Engineer: What surface of the target does this binder cover?

Analyst: Mostly loops, with the edges of a helix and some strands, on a DUF3088 domain-containing protein from Pseudomonadota. The structures and outcomes here are all computed predictions, not measurements.

Engineer: The target sequence is: MGKDVLFLLAPGFEDGPGTSWFCPYCIKVEGLLACFPAVAECVEVRRIGFAKPRRELVALLGEQAQACPVIVLADAHAAHPAARRSTATGRAYIADSDAILAYLAESCGTPRPHF

The starting 80-residue minibinder is: GPFRENMARRMRQPHQREKVRRFAEARGEDPDEALRLVERAIEIGFEYDPEEEEAAEEETGPAAAARRLLLRIIRDGFVY

Computed backbone of the complex, before any changes:
């Protein structure tokens, strides 16, 4: 894998008839992308649906690691200290919206989150 | 906020409670027991971890079966 792949839930997903939602954790990362658009040139951004199975994530990380937001790390970044490893595929990833914000600041040169 | 607070807010919605019931029914499980399991998980501050689901798949007995049901409901219905 040559680029990190950032998975986000597309806002406006249905969960219950006639409903429309957004993921409050993905929207934090969308805010970063809106403010610092160069991030979308640094990583590949994929917006996916809410419903399980999330086929692309299952293929990359296995059935049990489908949470979003998630960034699937390129081979060059696989040793990053915040990375977890999929037991199903061995791929490195960072889950948790705050950890992703910190990683993107480091990897893509945005301002740092004020934690 | 914390996963527990998010689940608690969502479980006040009738369609989320109905989703839990239907998930249990699709698996031949008691829908009232499934609701109880989710409500208990909220009370104790449960957080979903893929490694816990993997460990639960390897265990036997009724307690392990209940834990597996809970983890699958949470994974498929509540985990963003």
């Amino acid at each position: 894998m040559g680029k990190d792949v950032l998975f986000l839930l597309a806002p406006g997903f249905e969960d219950g008839p006639g409903t429309s939602w957004f993921c409050p954790y993905c929207i934090k990362v969308e805010g970063l992308l809106a403010c610092f658009p160069a991030v979308a040139e640094c990583v590949e951004v994929r917006r996916i649906g809410f419903a399980k199975p999330r086929r692309e994530l299952v293929a990359l990380l296995g059935e049990q690691a489908q949470a979003c937001p998630v960034i699937v790390l390129a081979d060059a970044h696989a040793a990053h200290p915040a990375a977890r490893r999929s037991t199903a595929t061995g791929r490195a990833y960072i889950a948790d919206s705050d950890a992703i914000l910190a990683y993107l600041a480091e990897s893509c040169g945005t301002p740092r989150p004020h934690f | 906020g914390p996963f527990r607070e998010n689940m608690a807010r969502r479980m006040r919605q009738p369609h989320q409670r109905e989703k839990v019931r239907r998930f249990a029914e699709a698996r031949g499980e008691d829908p009232d027991e499934a609701l109880r399991l989710v409500e208990r998980a909220i009370e104790i501050g449960f957080e979903y971890d893929p490694e816990e689901e993997e460990a639960a798949e390897e265990e036997t007995g009724p307690a392990a079966a209940a834990r597996r049901l809970l983890l699958r409901i949470i994974r498929d219905g509540f985990v963003y």

Would p.His15Trp/p.Glu51Asp outcompete that starting design?

Analyst: Yes, plausibly it would, and it becomes the template. In binder helix 2, histidine rests on target Gly16, while the broader tryptophan covers Asp15, Gly16, Pro17 and Trp21. In helix 4, Asp51 turns a marginal contact with target Arg84 into a salt bridge. Either substitution could be responsible.

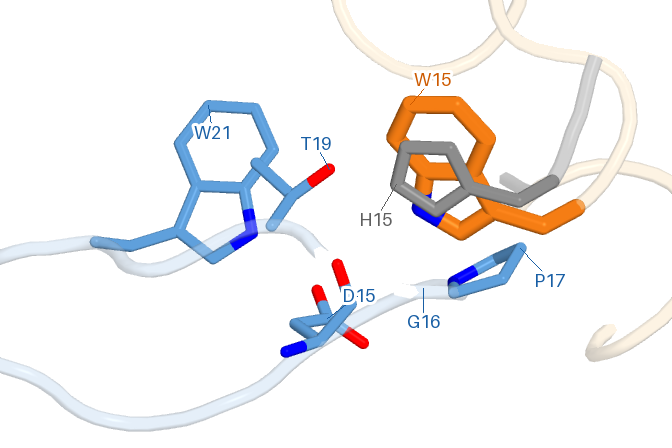
The p.His15Trp site, old side chain gray and new orange, with target Asp15, Gly16, Pro17 and Trp21 in blue. Only one of the repeated predictions is pictured each time, with dashes for its possible hydrogen bonds; only those that persist from model to model count as bonds in the text.

Engineer: Would you expect p.Glu53Ala/p.Tyr80Phe to help engagement?

Analyst: Yes, it should help greatly, and both are carried forward. Ala53, in helix 4, still touches target Gln64, which gains hydrogen bonds from binder Tyr48 and Arg75. The terminal Phe80 keeps tyrosine's contacts with target Leu9, Cys23, Pro24 and Tyr25, though not Phe13 or Phe50. Shedding a hydroxyl may suit that largely nonpolar pocket.

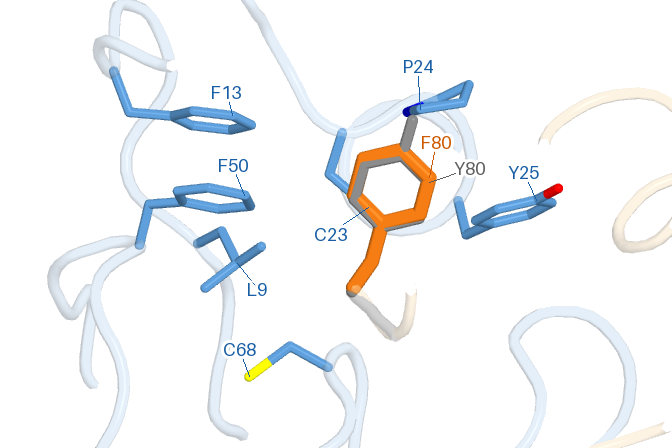
The p.Tyr80Phe site with target Leu9, Phe13, Cys23, Pro24, Tyr25 and Phe50.

Engineer: Is p.Asp76Ser/p.Phe80Met likely to gain or lose affinity?

Analyst: Likely to lose a great deal. Ser76, in helix 5, adds a backbone hydrogen bond to target Lys52. Methionine occupies the pocket but misses target Pro24, and binder Tyr48 and Asp49 lose their polar links. A flexible chain may anchor less well than a ring.

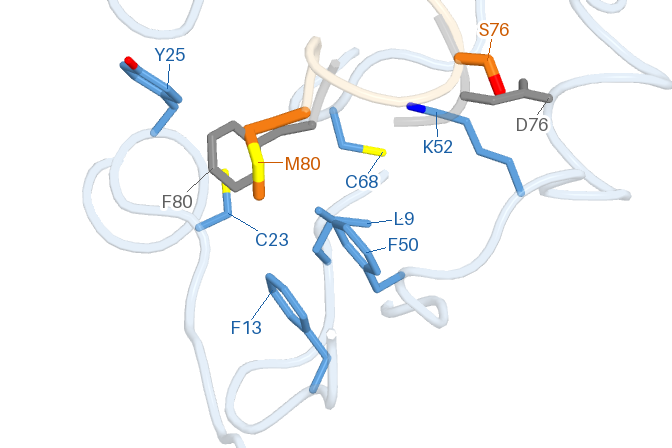
The p.Asp76Ser/p.Phe80Met sites with target Leu9, Cys23, Tyr25 and Lys52.

Engineer: In the model, does p.Phe3Gln/p.Arg4Val tighten or loosen the complex?

Analyst: It tightens the modelled complex and becomes the template. Neither helix 1 position holds a steady target contact before or after, so the contacts don't explain the gain.

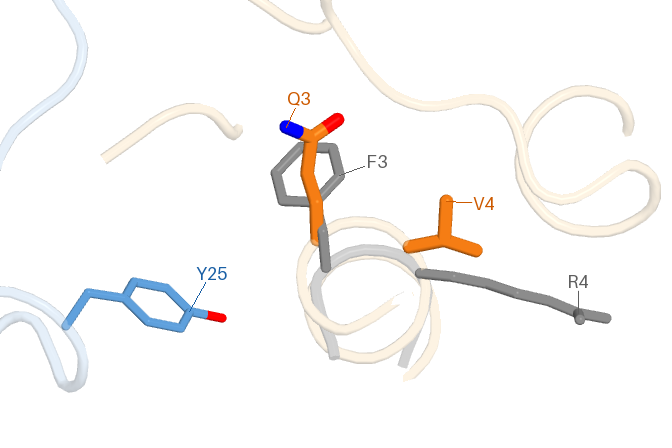
The p.Phe3Gln/p.Arg4Val sites with target Tyr25.

Engineer: Rate p.Trp15His/p.Pro50Leu as positive, negative or null for affinity.

Analyst: Strongly negative, most likely, with no reliable placement of the binder. It gives up tryptophan's broad footprint and the helix 4 proline that sits against target Gln64, Ala65 and Arg84. Both losses could matter.

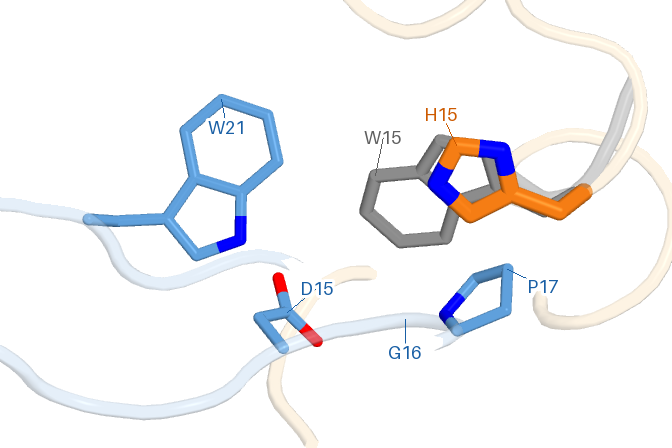
The p.Trp15His substitution overlaid on the template's pose, with target Asp15, Gly16, Pro17 and Trp21.

Engineer: Would p.Ala53Glu/p.Arg75Lys outcompete the template?

Analyst: No, plausibly it would lose badly. Lys75 keeps the backbone bond to target Lys52 but lacks arginine's hydrogen bond and packing with target Gln64, perhaps because it is shorter. Glu53 still touches that glutamine, while binder Tyr48 loses a bond to it.

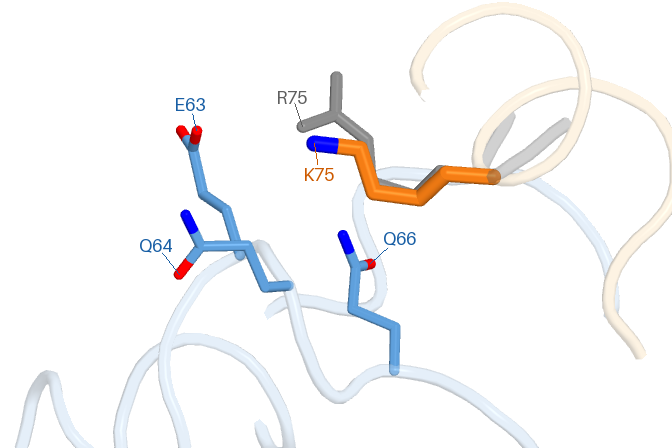
The p.Arg75Lys site with target Glu63, Gln64 and Gln66.

Engineer: Should p.Gln13Leu/p.Lys19Leu help the binder engage?

Analyst: No, it should hinder engagement severely, and the prediction finds no convincing pose. Binder loop residue Gln13 has no steady contact, but Lys19, in helix 2, pairs with target Asp15. Leucine cannot make that salt bridge, which is the likelier cause.

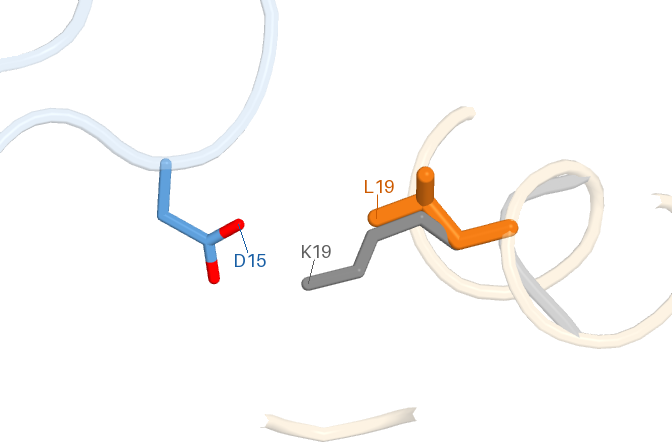
The p.Lys19Leu substitution overlaid on the template's pose, with target Asp15.

Engineer: Assess the affinity of p.Asp51Asn/p.Ala53Leu.

Analyst: It is likely to fall sharply. Neutral Asn51 trades the salt bridge with target Arg84 for hydrogen bonds to Arg85 and Thr87. Leu53 still touches target Gln64, but binder Tyr48 loses a bond there, and binder Arg10 loses its pairing with target Asp15. The new hydrogen bonds apparently don't compensate.

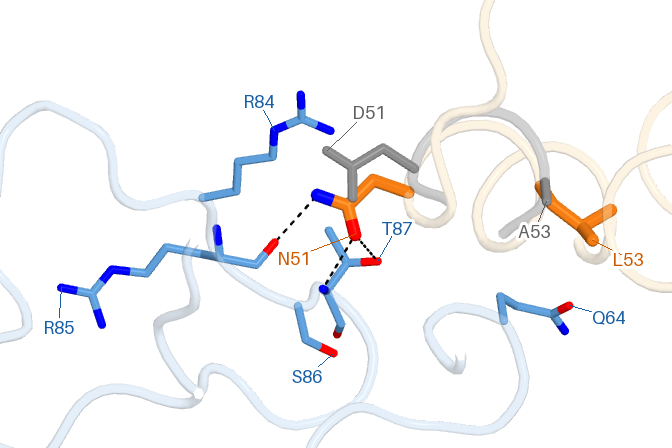
The p.Asp51Asn/p.Ala53Leu sites with target Gln64, Arg84, Arg85 and Thr87.

Engineer: What does p.Lys19Leu/p.Phe80Leu do to the modelled complex?

Analyst: It loosens it greatly, leaving the binder's position uncertain. The charge facing target Asp15 goes, along with the ring in the pocket. Since the earlier Leu19 variant also lacks a dependable pose, Leu80's share is unclear.

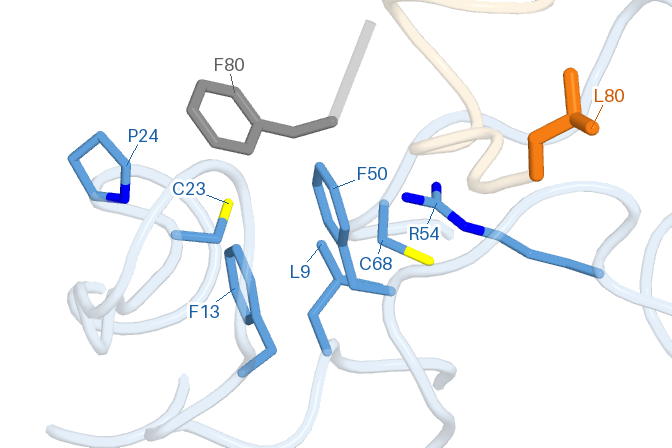
The p.Phe80Leu substitution overlaid on the template's pose, with target Leu9, Phe13, Cys23 and Pro24.

Engineer: How would you rate p.Pro50Tyr/p.Val79Tyr for affinity?

Analyst: Very negative, most likely. Tyr50 reaches target Tyr93 but leaves Arg84, and binder Asp51 loses its salt bridge there. In the binder's tail, Tyr79 keeps the backbone bond to target Lys52 but drops valine's contact with Ala67. These sites may suit compact side chains.

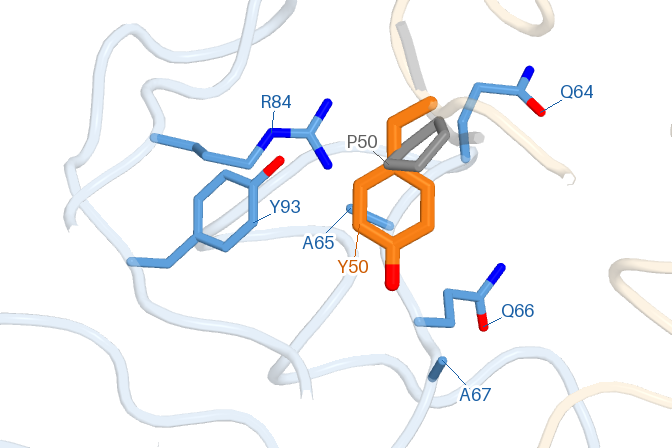
The p.Pro50Tyr site with target Gln64, Ala65, Arg84 and Tyr93.

Engineer: Could p.Ala53Arg/p.Glu57Leu beat the template for the target?

Analyst: No, it is predicted to trail far behind. Arg53 touches target Gln64 as alanine does, and position 57, also in helix 4, only grazes it either way. The contacts offer no explanation.

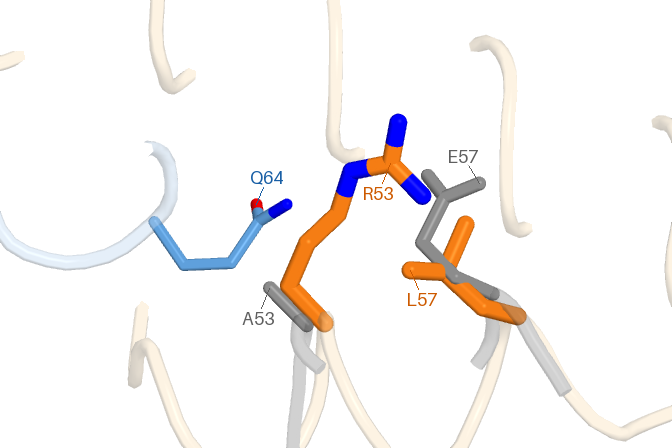
The p.Ala53Arg/p.Glu57Leu sites with target Gln64.

Engineer: Would you expect p.Gln16Asn/p.Ala53Glu to aid engagement?

Analyst: No, it should be a major hindrance. In helix 2, Asn16 brushes target Asp15 where glutamine has no steady contact, and binder Trp15 loses its packing on that aspartate. With Glu53, binder Tyr48 again loses a bond to target Gln64, hinting that glutamate disturbs its neighbors.

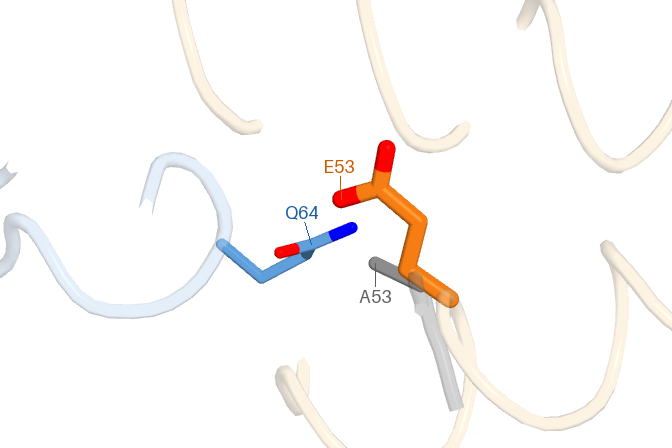
The p.Ala53Glu site with target Gln64.

Engineer: Is affinity likely to rise or fall with p.Asn6Thr/p.Trp15His?

Analyst: Likely to fall. Position 6, in helix 1, only skims target Tyr25 with either residue. Histidine hydrogen-bonds to the backbone of target Asp15 and touches Gly16, but leaves Pro17 and Trp21. That smaller footprint probably explains the loss.

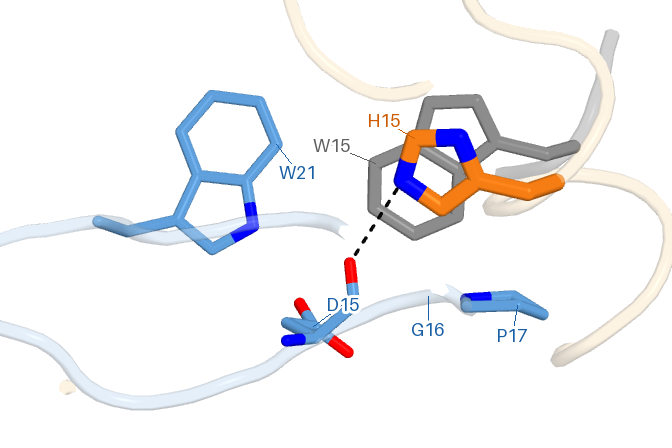
The p.Trp15His site with target Asp15, Gly16, Pro17 and Trp21.

Engineer: Is the computed complex tighter or looser with p.Ala53Glu/p.Glu54Ala?

Analyst: The model makes it looser. Glu53 stays against target Gln64, while position 54 shifts from that glutamine to target Thr87. Binder Tyr48 and Arg75 each lose a hydrogen bond to Gln64, which may account for it.

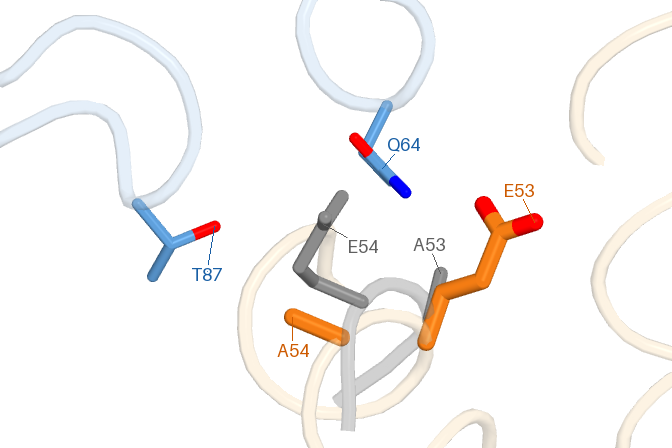
The p.Ala53Glu/p.Glu54Ala sites with target Gln64 and Thr87.

Engineer: Is p.Asp49Gln/p.Phe80Arg positive, negative or null for affinity?

Analyst: Heavily negative, most likely. Binder loop residue 49 loses its salt bridge to target Arg84, as does Asp51. Arg80 lies against target Ala67 and Cys68, abandoning the ring's pocket contacts, probably because a charge suits that nonpolar site poorly.

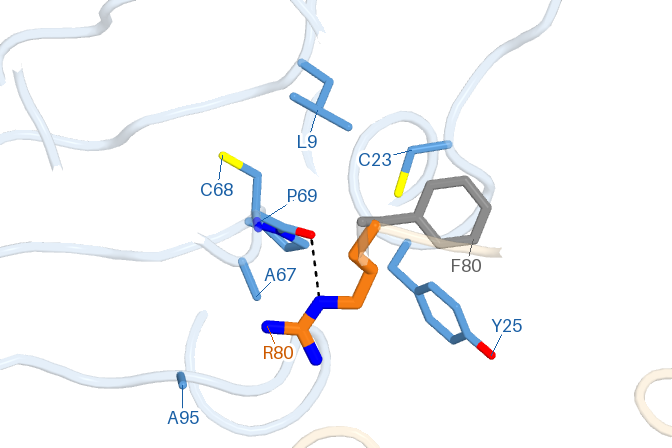
The p.Phe80Arg site with target Leu9, Cys23, Tyr25, Ala67 and Cys68.

Engineer: Would p.Val4Ser/p.Asn6Pro outcompete the template?

Analyst: No, plausibly it would lose. Position 4 still has no steady contact, and position 6 still only skims target Tyr25. Proline might disturb helix 1, but the contacts don't settle it.

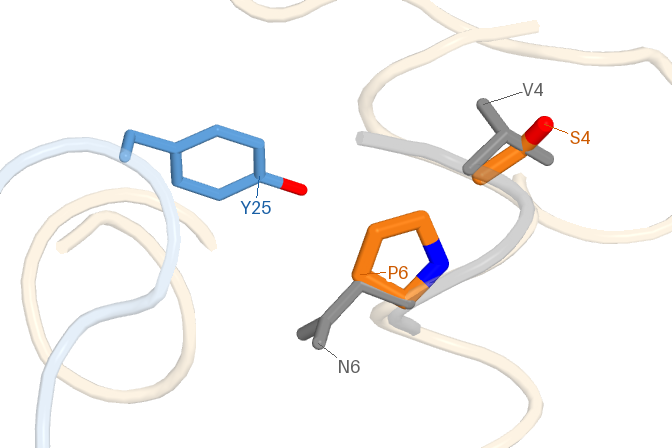
The p.Val4Ser/p.Asn6Pro sites with target Tyr25.

Engineer: Which design comes out best overall?

Analyst: The template carrying p.Phe3Gln/p.Arg4Val/p.His15Trp/p.Glu51Asp/p.Glu53Ala/p.Tyr80Phe, predicted to bind far better than the start, with a confidently modelled interface. Its sequence is: GPQVENMARRMRQPWQREKVRRFAEARGEDPDEALRLVERAIEIGFEYDPDEAEAAEEETGPAAAARRLLLRIIRDGFVF

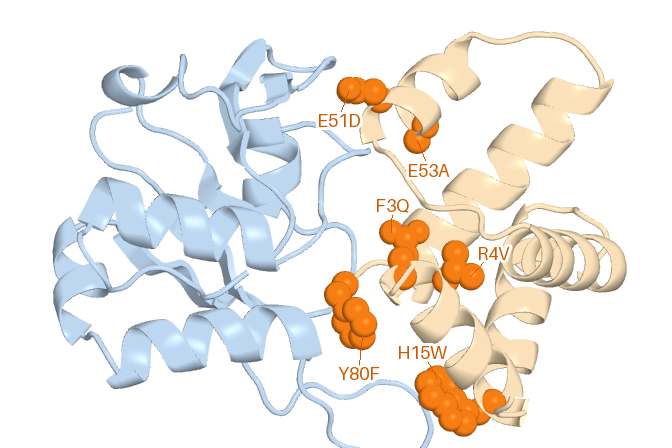
The final complex, target pale blue and binder pale orange, with side chains that differ from the start as orange spheres.

Engineer: What does this target want from a binder?

Analyst: The substitutions come in pairs, so individual preferences are inferences. The predictions favor phenylalanine at binder position 80, against target Leu9, Phe13, Cys23, Pro24 and Tyr25, with its backbone bonded to Arg54 and Cys68. They favor a broad tryptophan at binder 15 over the target's Gly16 loop, and complementary charges: binder Arg10 and Lys19 for target Asp15, and binder Asp49 and Asp51 for target Arg84.

Around target Gln64, they favor hydrogen bonds from binder Tyr48 and Arg75, beside compact Pro50 and Ala53, with binder Val79 against target Ala67. They argue against neutralizing the salt bridges, enlarging binder positions 50, 53 or 79, or replacing the terminal ring with a flexible or charged side chain.